Designing a nanobody against a DUF5615 domain

The target chain ends in a phenylalanine, whose aromatic ring lies at the tip of a strand flanked by helices and loops. This strand is the centre of the binding site on a DUF5615 domain-containing protein from Candidatus Roizmanbacteria, and the binder is a nanobody. All structures and binding effects described here are inferred by computation, not observed in experiments.

Target sequence: MKFLVDENIPHSLIAFFIEKNYEILDVKNSKYHQANDEELSDLSVKENYIIITFDKDFLGIKKKQKQLRCIILNLSTLDVDYLKSYLEILFKKHKNILEKNNFLIFCKRDELVVF

Starting nanobody: DVQLVESGGGLVQAGGSLRLSCAASGFTSDALPMYWGRQAPGKGREWVSGISGDGSDTAYASSVKGRFTISRDNAKNTLYLQMNNLKPEDTALYYCVKEYLTISLRSGSVKPHYYWGQGTQVTVSS

Co-folded model of the target and the binder:
Amino acid sequence: MKFLVDENIPHSLIAFFIEKNYEILDVKNSKYHQANDEELSDLSVKENYIIITFDKDFLGIKKKQKQLRCIILNLSTLDVDYLKSYLEILFKKHKNILEKNNFLIFCKRDELVVF
Amino acid sequence: DVQLVESGGGLVQAGGSLRLSCAASGFTSDALPMYWGRQAPGKGREWVSGISGDGSDTAYASSVKGRFTISRDNAKNTLYLQMNNLKPEDTALYYCVKEYLTISLRSGSVKPHYYWGQGTQVTVSS
Repeated sequence: MKFLVDENIPHSLIAFFIEKNYEILDVKNSKYHQANDEELSDLSVKENYIIITFDKDFLGIKKKQKQLRCIILNLSTLDVDYLKSYLEILFKKHKNILEKNNFLIFCKRDELVVF
Repeated sequence: DVQLVESGGGLVQAGGSLRLSCAASGFTSDALPMYWGRQAPGKGREWVSGISGDGSDTAYASSVKGRFTISRDNAKNTLYLQMNNLKPEDTALYYCVKEYLTISLRSGSVKPHYYWGQGTQVTVSS
């Protein structure tokens, strides 16, 4: 699985992905650093990335690009251990959802909502 | 949110056919099942048919098996029910249903939830 993260994702979360041997595209430190949300969406579908973002504007993008595979974090960036816990549950218990051709996961403080 | 709009209902003679459609919009995906349910006058809601997210698995209530066919077109976010050899007992308000899940981060418990459409009326005359 490959992940695309926006500039607001904490460094310690990126380190979590690297520790798990997942491919990660950190947009801020890549050639795509000036790409807008629609360009990132197109890239993710073309190159098979799962987008992880705090940016709720991706809800509107998901309506337009149904093939988007997206995890939207409705959390504070200060909740890093919480974010890691969410991802651990997804990878350990619900990997089959992440392997679908498209999905929307909305991460809230107490639960994930899977569409 | 998810919105579901059914269409294709109407009045038909026994033995006839109808095709129902359900247009889904909002925060939708192909990952999770969709269903058709129905409610006959004076009765509770009844499950009719279900289809997996990718369309590969289908299931039917015994009362409609062999006569009804569920399908989905994920490119169009549309669910279908082809109804053949209709009978007066098929008269009902037919509902499109879309599943979503919540997963508790504390317990890991998975709970299904459902969006329901407003329904489309099917009336089968004898």

Numbering runs sequentially along each chain, without an antibody scheme. At the start, the binder's CDR3 loop pairs its backbone with target Asp110, Leu112 and Val114, while CDR1 reaches target Leu59, Asn102 and the terminal Phe115. Every replacement is in the binder, and each variant is built on and compared with the best design so far.

Variant 1. Aspartate 30 to valine and leucine 105 to methionine give a much lower predicted affinity. No reliable complex emerges. In CDR1, Asp30 hydrogen bonds to target Asn102, which a valine side chain cannot do; in CDR3, Leu105 rests on target Tyr86, Ile89 and Leu112. Either replacement could be responsible.

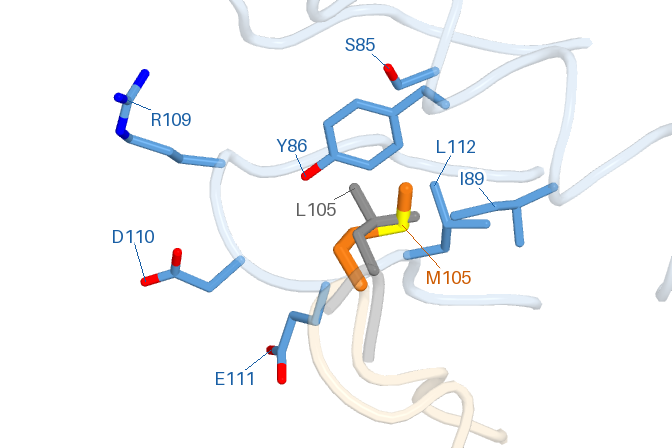
Leucine 105 to methionine near target Tyr86, Ile89 and Leu112, with the old side chain gray, the new one orange and target residues blue. The close-ups each come from a single predicted structure, whose polar contacts are dashed; a bond that most other predictions lack is treated as absent in the text.

Variant 2. With phenylalanine 27 to tyrosine and aspartate 30 to glutamine, the design ranks lower. Tyr27 in CDR1 keeps the old ring's contacts with target Leu59, Lys63 and Leu104 and adds Phe115. Gln30 retains the hydrogen bonds to target Asn102. The contacts do not explain the drop, though glutamine is longer than aspartate and lacks its charge.

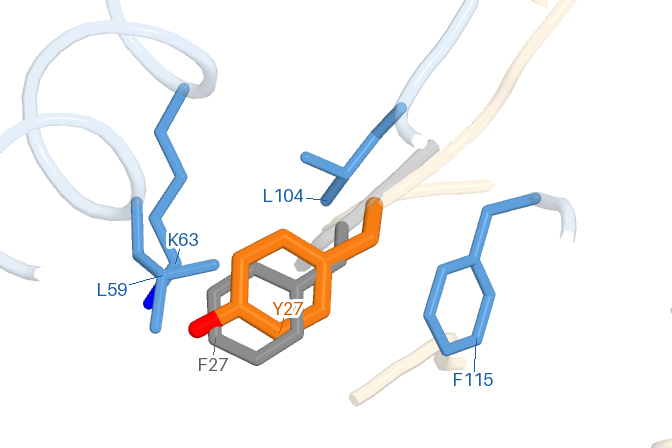
Phenylalanine 27 to tyrosine beside target Leu59, Lys63, Leu104 and Phe115.

Variant 3. Pairing phenylalanine 27 to tyrosine with leucine 105 to methionine is favored by the calculation, and both are carried forward. Tyr27 again reaches target Phe115. The flexible Met105 keeps leucine's contacts, including the backbone bond to target Asp110, and adds Glu111. The two share the credit, and their success here suggests that replacing Asp30 harmed the earlier variants.

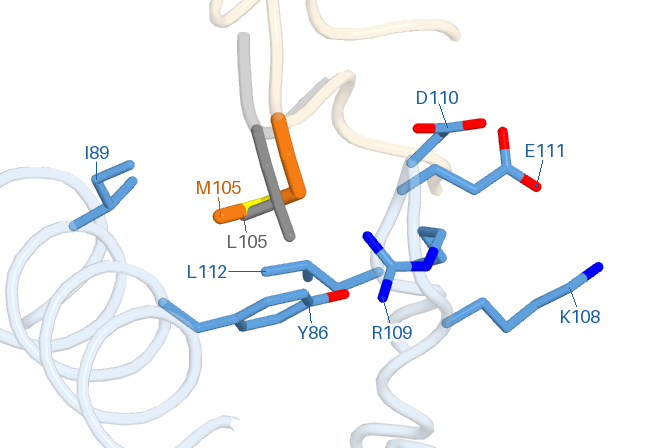
Leucine 105 to methionine among target Tyr86, Ile89, Asp110, Glu111 and Leu112.

Variant 4. Threonine 28 to isoleucine with leucine 32 to proline ranks far lower. The binder's placement becomes uncertain. Thr28 only grazes target Lys62 and Lys66, whereas Leu32 lies against target Val114 and Phe115. Proline may shorten that hydrophobic reach and bend CDR1, but isoleucine cannot be cleared.

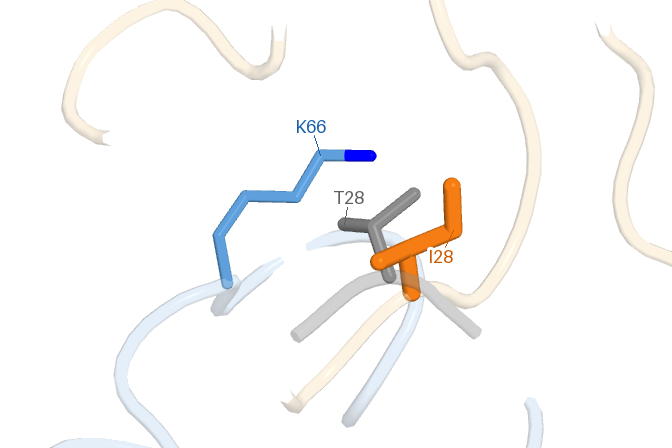
Threonine 28 to isoleucine near target Lys66, with the variant overlaid on the earlier pose.

Variant 5. Arginine 106 to serine and tyrosine 115 to phenylalanine leave predicted affinity about unchanged, and neither is kept. Both sit in CDR3. Position 106 merely brushes target Asp110 with either side chain. The ring at binder position 115 meets the target's own Phe115 with or without a hydroxyl, so that group seems dispensable.

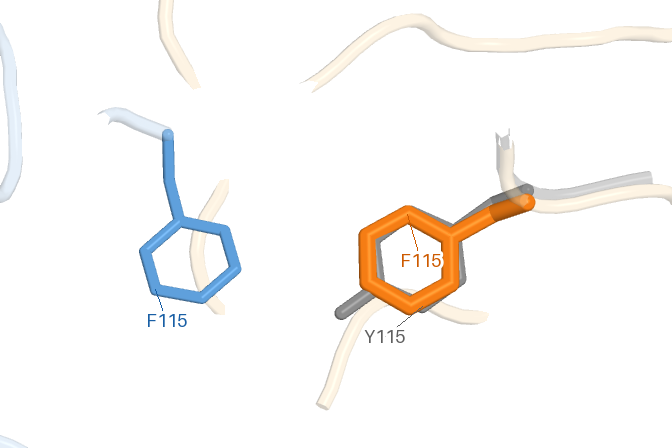
Binder tyrosine 115 to phenylalanine beside target Phe115.

Variant 6. The calculation disfavors glycine 26 to tryptophan combined with tyrosine 115 to methionine. Trp26 gives CDR1 new contacts with target Leu59, Leu104 and Phe115, while binder Tyr27 shifts from target Lys63 to Lys62. Met115 nearly loses touch with target Phe115. The added bulk may crowd the loop, or the lost ring contact may outweigh it.

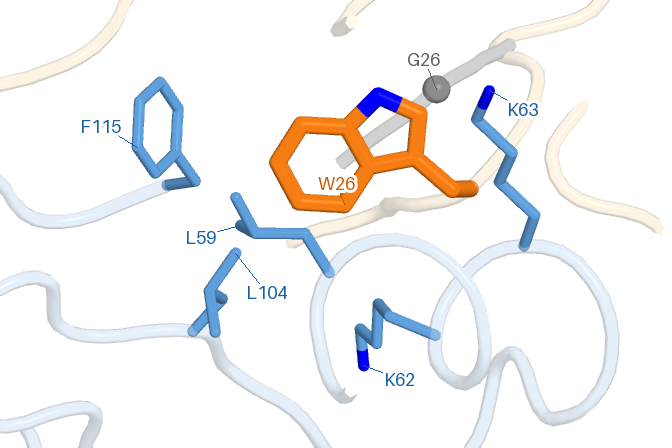
Glycine 26 to tryptophan near target Leu59, Leu104 and Phe115.

Variant 7. For threonine 102 to serine and isoleucine 103 to proline, predicted affinity is far lower. No dependable binding mode is found. In CDR3, Thr102 lies on target Glu111 and Val113, and Ile103 touches target His94 and pairs its backbone with Leu112. Proline has no amide hydrogen and fits strands poorly, making it the likelier cause, although serine also gives up a methyl group.

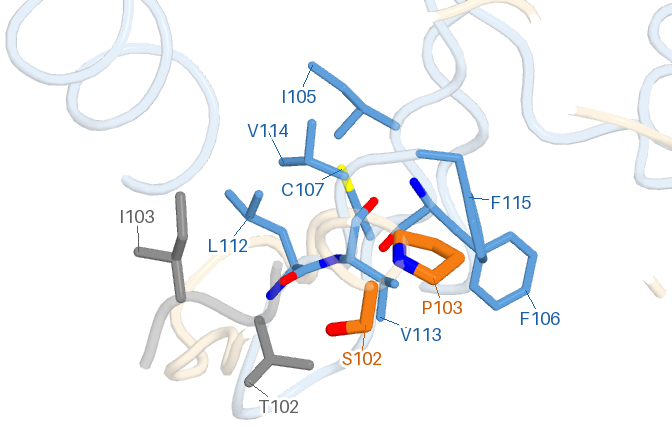
Isoleucine 103 to proline and threonine 102 to serine along target Leu112 to Phe115, with the variant overlaid on the earlier pose.

Variant 8. Leucine 101 to histidine plus isoleucine 103 to tyrosine is strongly disfavored by the calculation. The complex cannot be modelled with confidence. The original residues make backbone bonds to target Val114 and Leu112, respectively. Both newcomers could still form such bonds, so their bulkier, more polar rings may fit poorly along the strand.

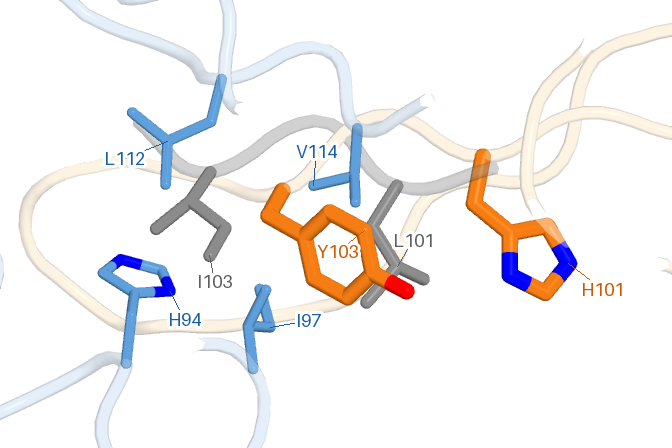
Isoleucine 103 to tyrosine and leucine 101 to histidine near target His94, Ile97, Leu112 and Val114.

Variant 9. Three replacements, alanine 31 to asparagine, glycine 53 to proline and serine 104 to lysine, make predicted affinity higher, and all are kept. Asn31 preserves alanine's contact with target Lys100 and adds a hydrogen bond to the Asn102 backbone. Lys104 forms a salt bridge with target Glu111, which serine scarcely reached. Pro53 in CDR2, like glycine, makes no lasting contact. Binder Met105 and Arg106 gain backbone hydrogen bonds to target His94 and Lys93, while binder Leu32, Thr102 and Ile103 each lose a contact. The new polar bonds plausibly help, but no replacement is tested alone.

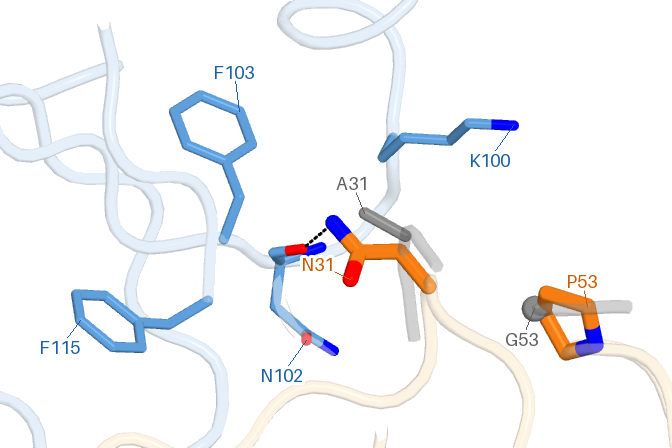
Alanine 31 to asparagine and glycine 53 to proline, shown with target Lys100, Asn102, Phe103 and Phe115.

Variant 10. Tyrosine 27 to phenylalanine, lysine 104 to serine and methionine 105 to leucine together rank far lower. Phe27 loses target Lys62, and Ser104 cannot keep the salt bridge. Leu105 shifts toward target Tyr82 and Ser85, leaving Leu90, His94 and Leu112, and binder Arg106 loses its bond to target Lys93. CDR3 appears to sit less well against the helix, though the blame cannot be divided.

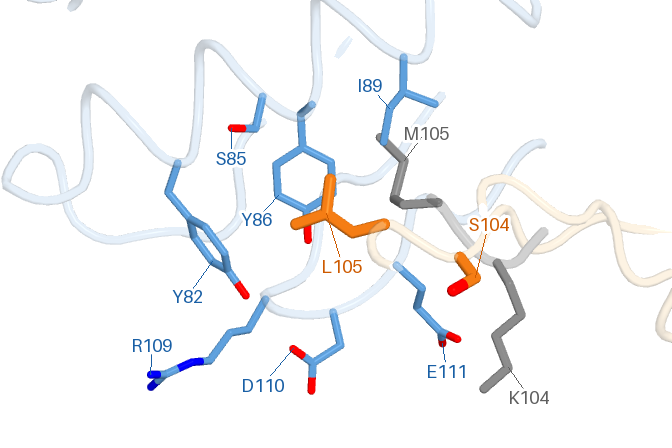
Methionine 105 to leucine and lysine 104 to serine near target Tyr82, Ser85, Tyr86, Ile89 and Glu111.

Variant 11. Predicted affinity is lower with tyrosine 27 to serine and threonine 102 to arginine. Ser27 trades broad packing on target Leu59, Lys62, Lys63, Leu104 and Phe115 for a hydrogen bond to the Leu59 backbone. Arg102 stays on target Val113 and gains a salt bridge with Glu111, but approaches the like-charged Lys108. The new polar bonds apparently cannot offset the missing ring and possible repulsion.

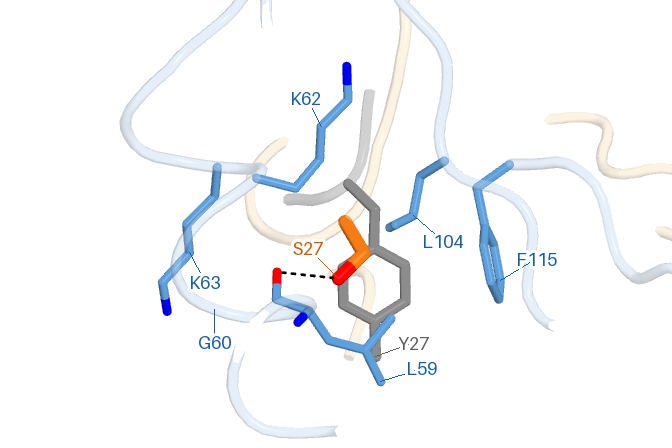
Tyrosine 27 to serine near target Leu59, Lys62, Lys63, Leu104 and Phe115.

Variant 12. A design with tyrosine 100 to histidine and serine 107 to glycine ranks much lower. It settles into no credible complex. In CDR3, Tyr100 covers target Val113 and Phe115, a nonpolar surface that the smaller, more polar histidine may suit poorly. Ser107 hardly meets target Lys93, but glycine could loosen the loop.

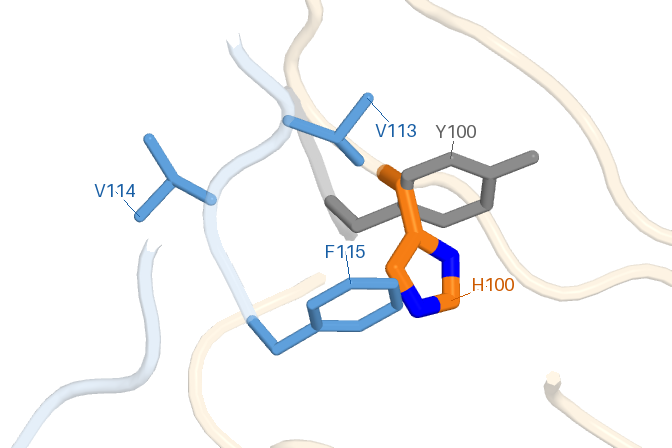
Tyrosine 100 to histidine beside target Val113, Val114 and Phe115.

Variant 13. Serine 29 to alanine with aspartate 30 to asparagine is disfavored by the calculation. Without a hydroxyl, Ala29 loses the hydrogen bond to the backbone of target Phe115, and it also loses close contact with Asn102. Asn30 holds target Asn102 through its backbone alone, having lost the side-chain bond. Both losses probably weaken this polar attachment of CDR1.

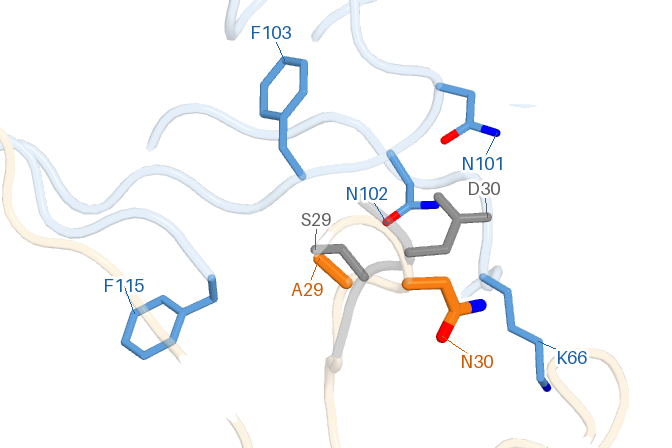
Serine 29 to alanine and aspartate 30 to asparagine near target Asn102, Phe103 and Phe115.

Variant 14. Threonine 28 to tyrosine and serine 29 to proline yield a far lower predicted affinity. The new contacts cannot be determined reliably. Proline removes the hydroxyl that bonds to the target Phe115 backbone and may distort CDR1. Tyrosine adds bulk where threonine only skims target Lys62, and could also contribute.

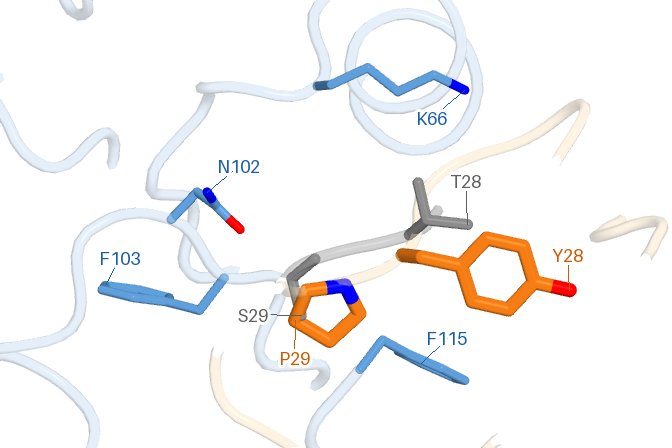
Serine 29 to proline and threonine 28 to tyrosine near target Lys66, Asn102 and Phe115, with the variant overlaid on the earlier pose.

Variant 15. The combination of tyrosine 27 to phenylalanine, threonine 28 to isoleucine and isoleucine 103 to glutamate is heavily disfavored by the calculation. No trustworthy pose results. Ile103 lies against target Leu112 and Val114, where a charge would probably be costly to bury. Both CDR1 replacements also appear in earlier losing variants, so glutamate may not be the only cause.

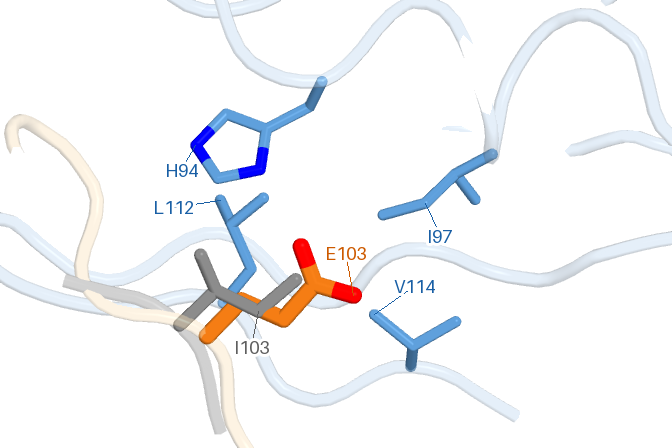
Isoleucine 103 to glutamate near target His94, Ile97, Leu112 and Val114.

Variant 16. With lysine 111 to arginine and tyrosine 115 to phenylalanine, the design ranks higher, and both are carried forward. Position 111 in CDR3 has no persistent target contact before or after, and binder Phe115 meets target Phe115 as tyrosine does. Binder Thr102 regains contact with target Glu111. The effect may be indirect, since the replaced residues' contacts do not explain it.

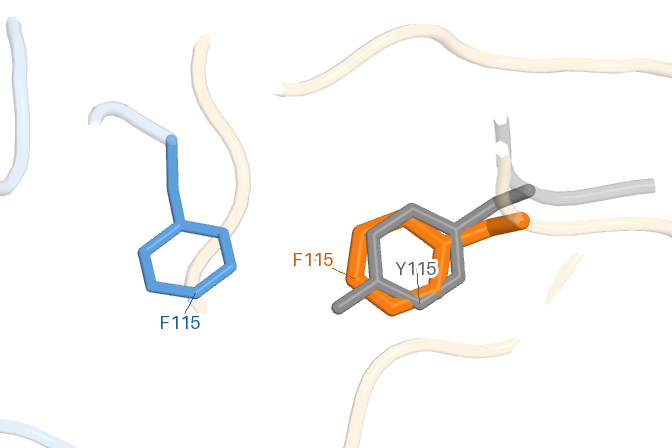
Binder tyrosine 115 to phenylalanine next to target Phe115.

Variant 16 is the best design overall and ranks far above the start, with moderate confidence in its predicted interface. It carries Tyr27, Asn31, Pro53, Lys104, Met105, Arg111 and Phe115.

Final nanobody: DVQLVESGGGLVQAGGSLRLSCAASGYTSDNLPMYWGRQAPGKGREWVSGISPDGSDTAYASSVKGRFTISRDNAKNTLYLQMNNLKPEDTALYYCVKEYLTIKMRSGSVRPHYFWGQGTQVTVSS

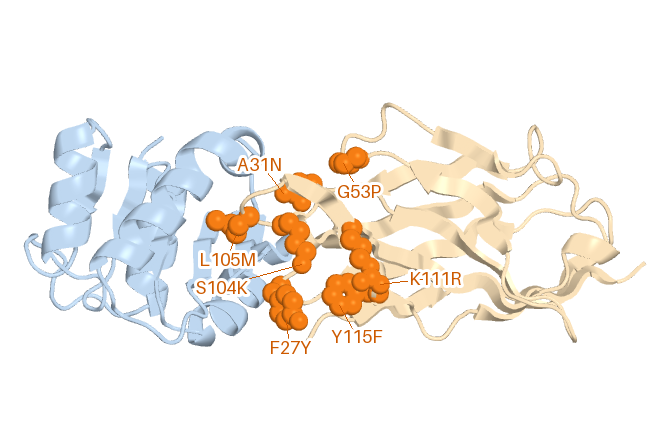
The whole final complex, with the target pale blue, the binder pale orange and side chains that differ from the start as orange spheres.

The predictions favor a binder that pairs with the target's last strand and covers the hydrophobic surface around it. Binder positions 101, 103 and 105 supply the backbone bonds, with leucine at 101, isoleucine at 103 and a flexible methionine at 105 reaching target Tyr86, Ile89 and Leu90. Around target Phe115, they favor tyrosines at binder positions 27 and 100, leucine at 32 and an aromatic ring at 115. Near target Asn102, they favor small polar side chains: Ser29, Asp30 and Asn31. Binder Lys104 belongs to a favored combination, but its salt bridge is not among the final contacts.

Because replacements are always tested together, the cautions are inferences too. The predictions argue against replacing binder Asp30, shrinking the rings at 27 or 100, putting a bulky ring or a charge at 103, and placing proline at the contacting positions 29, 32 or 103.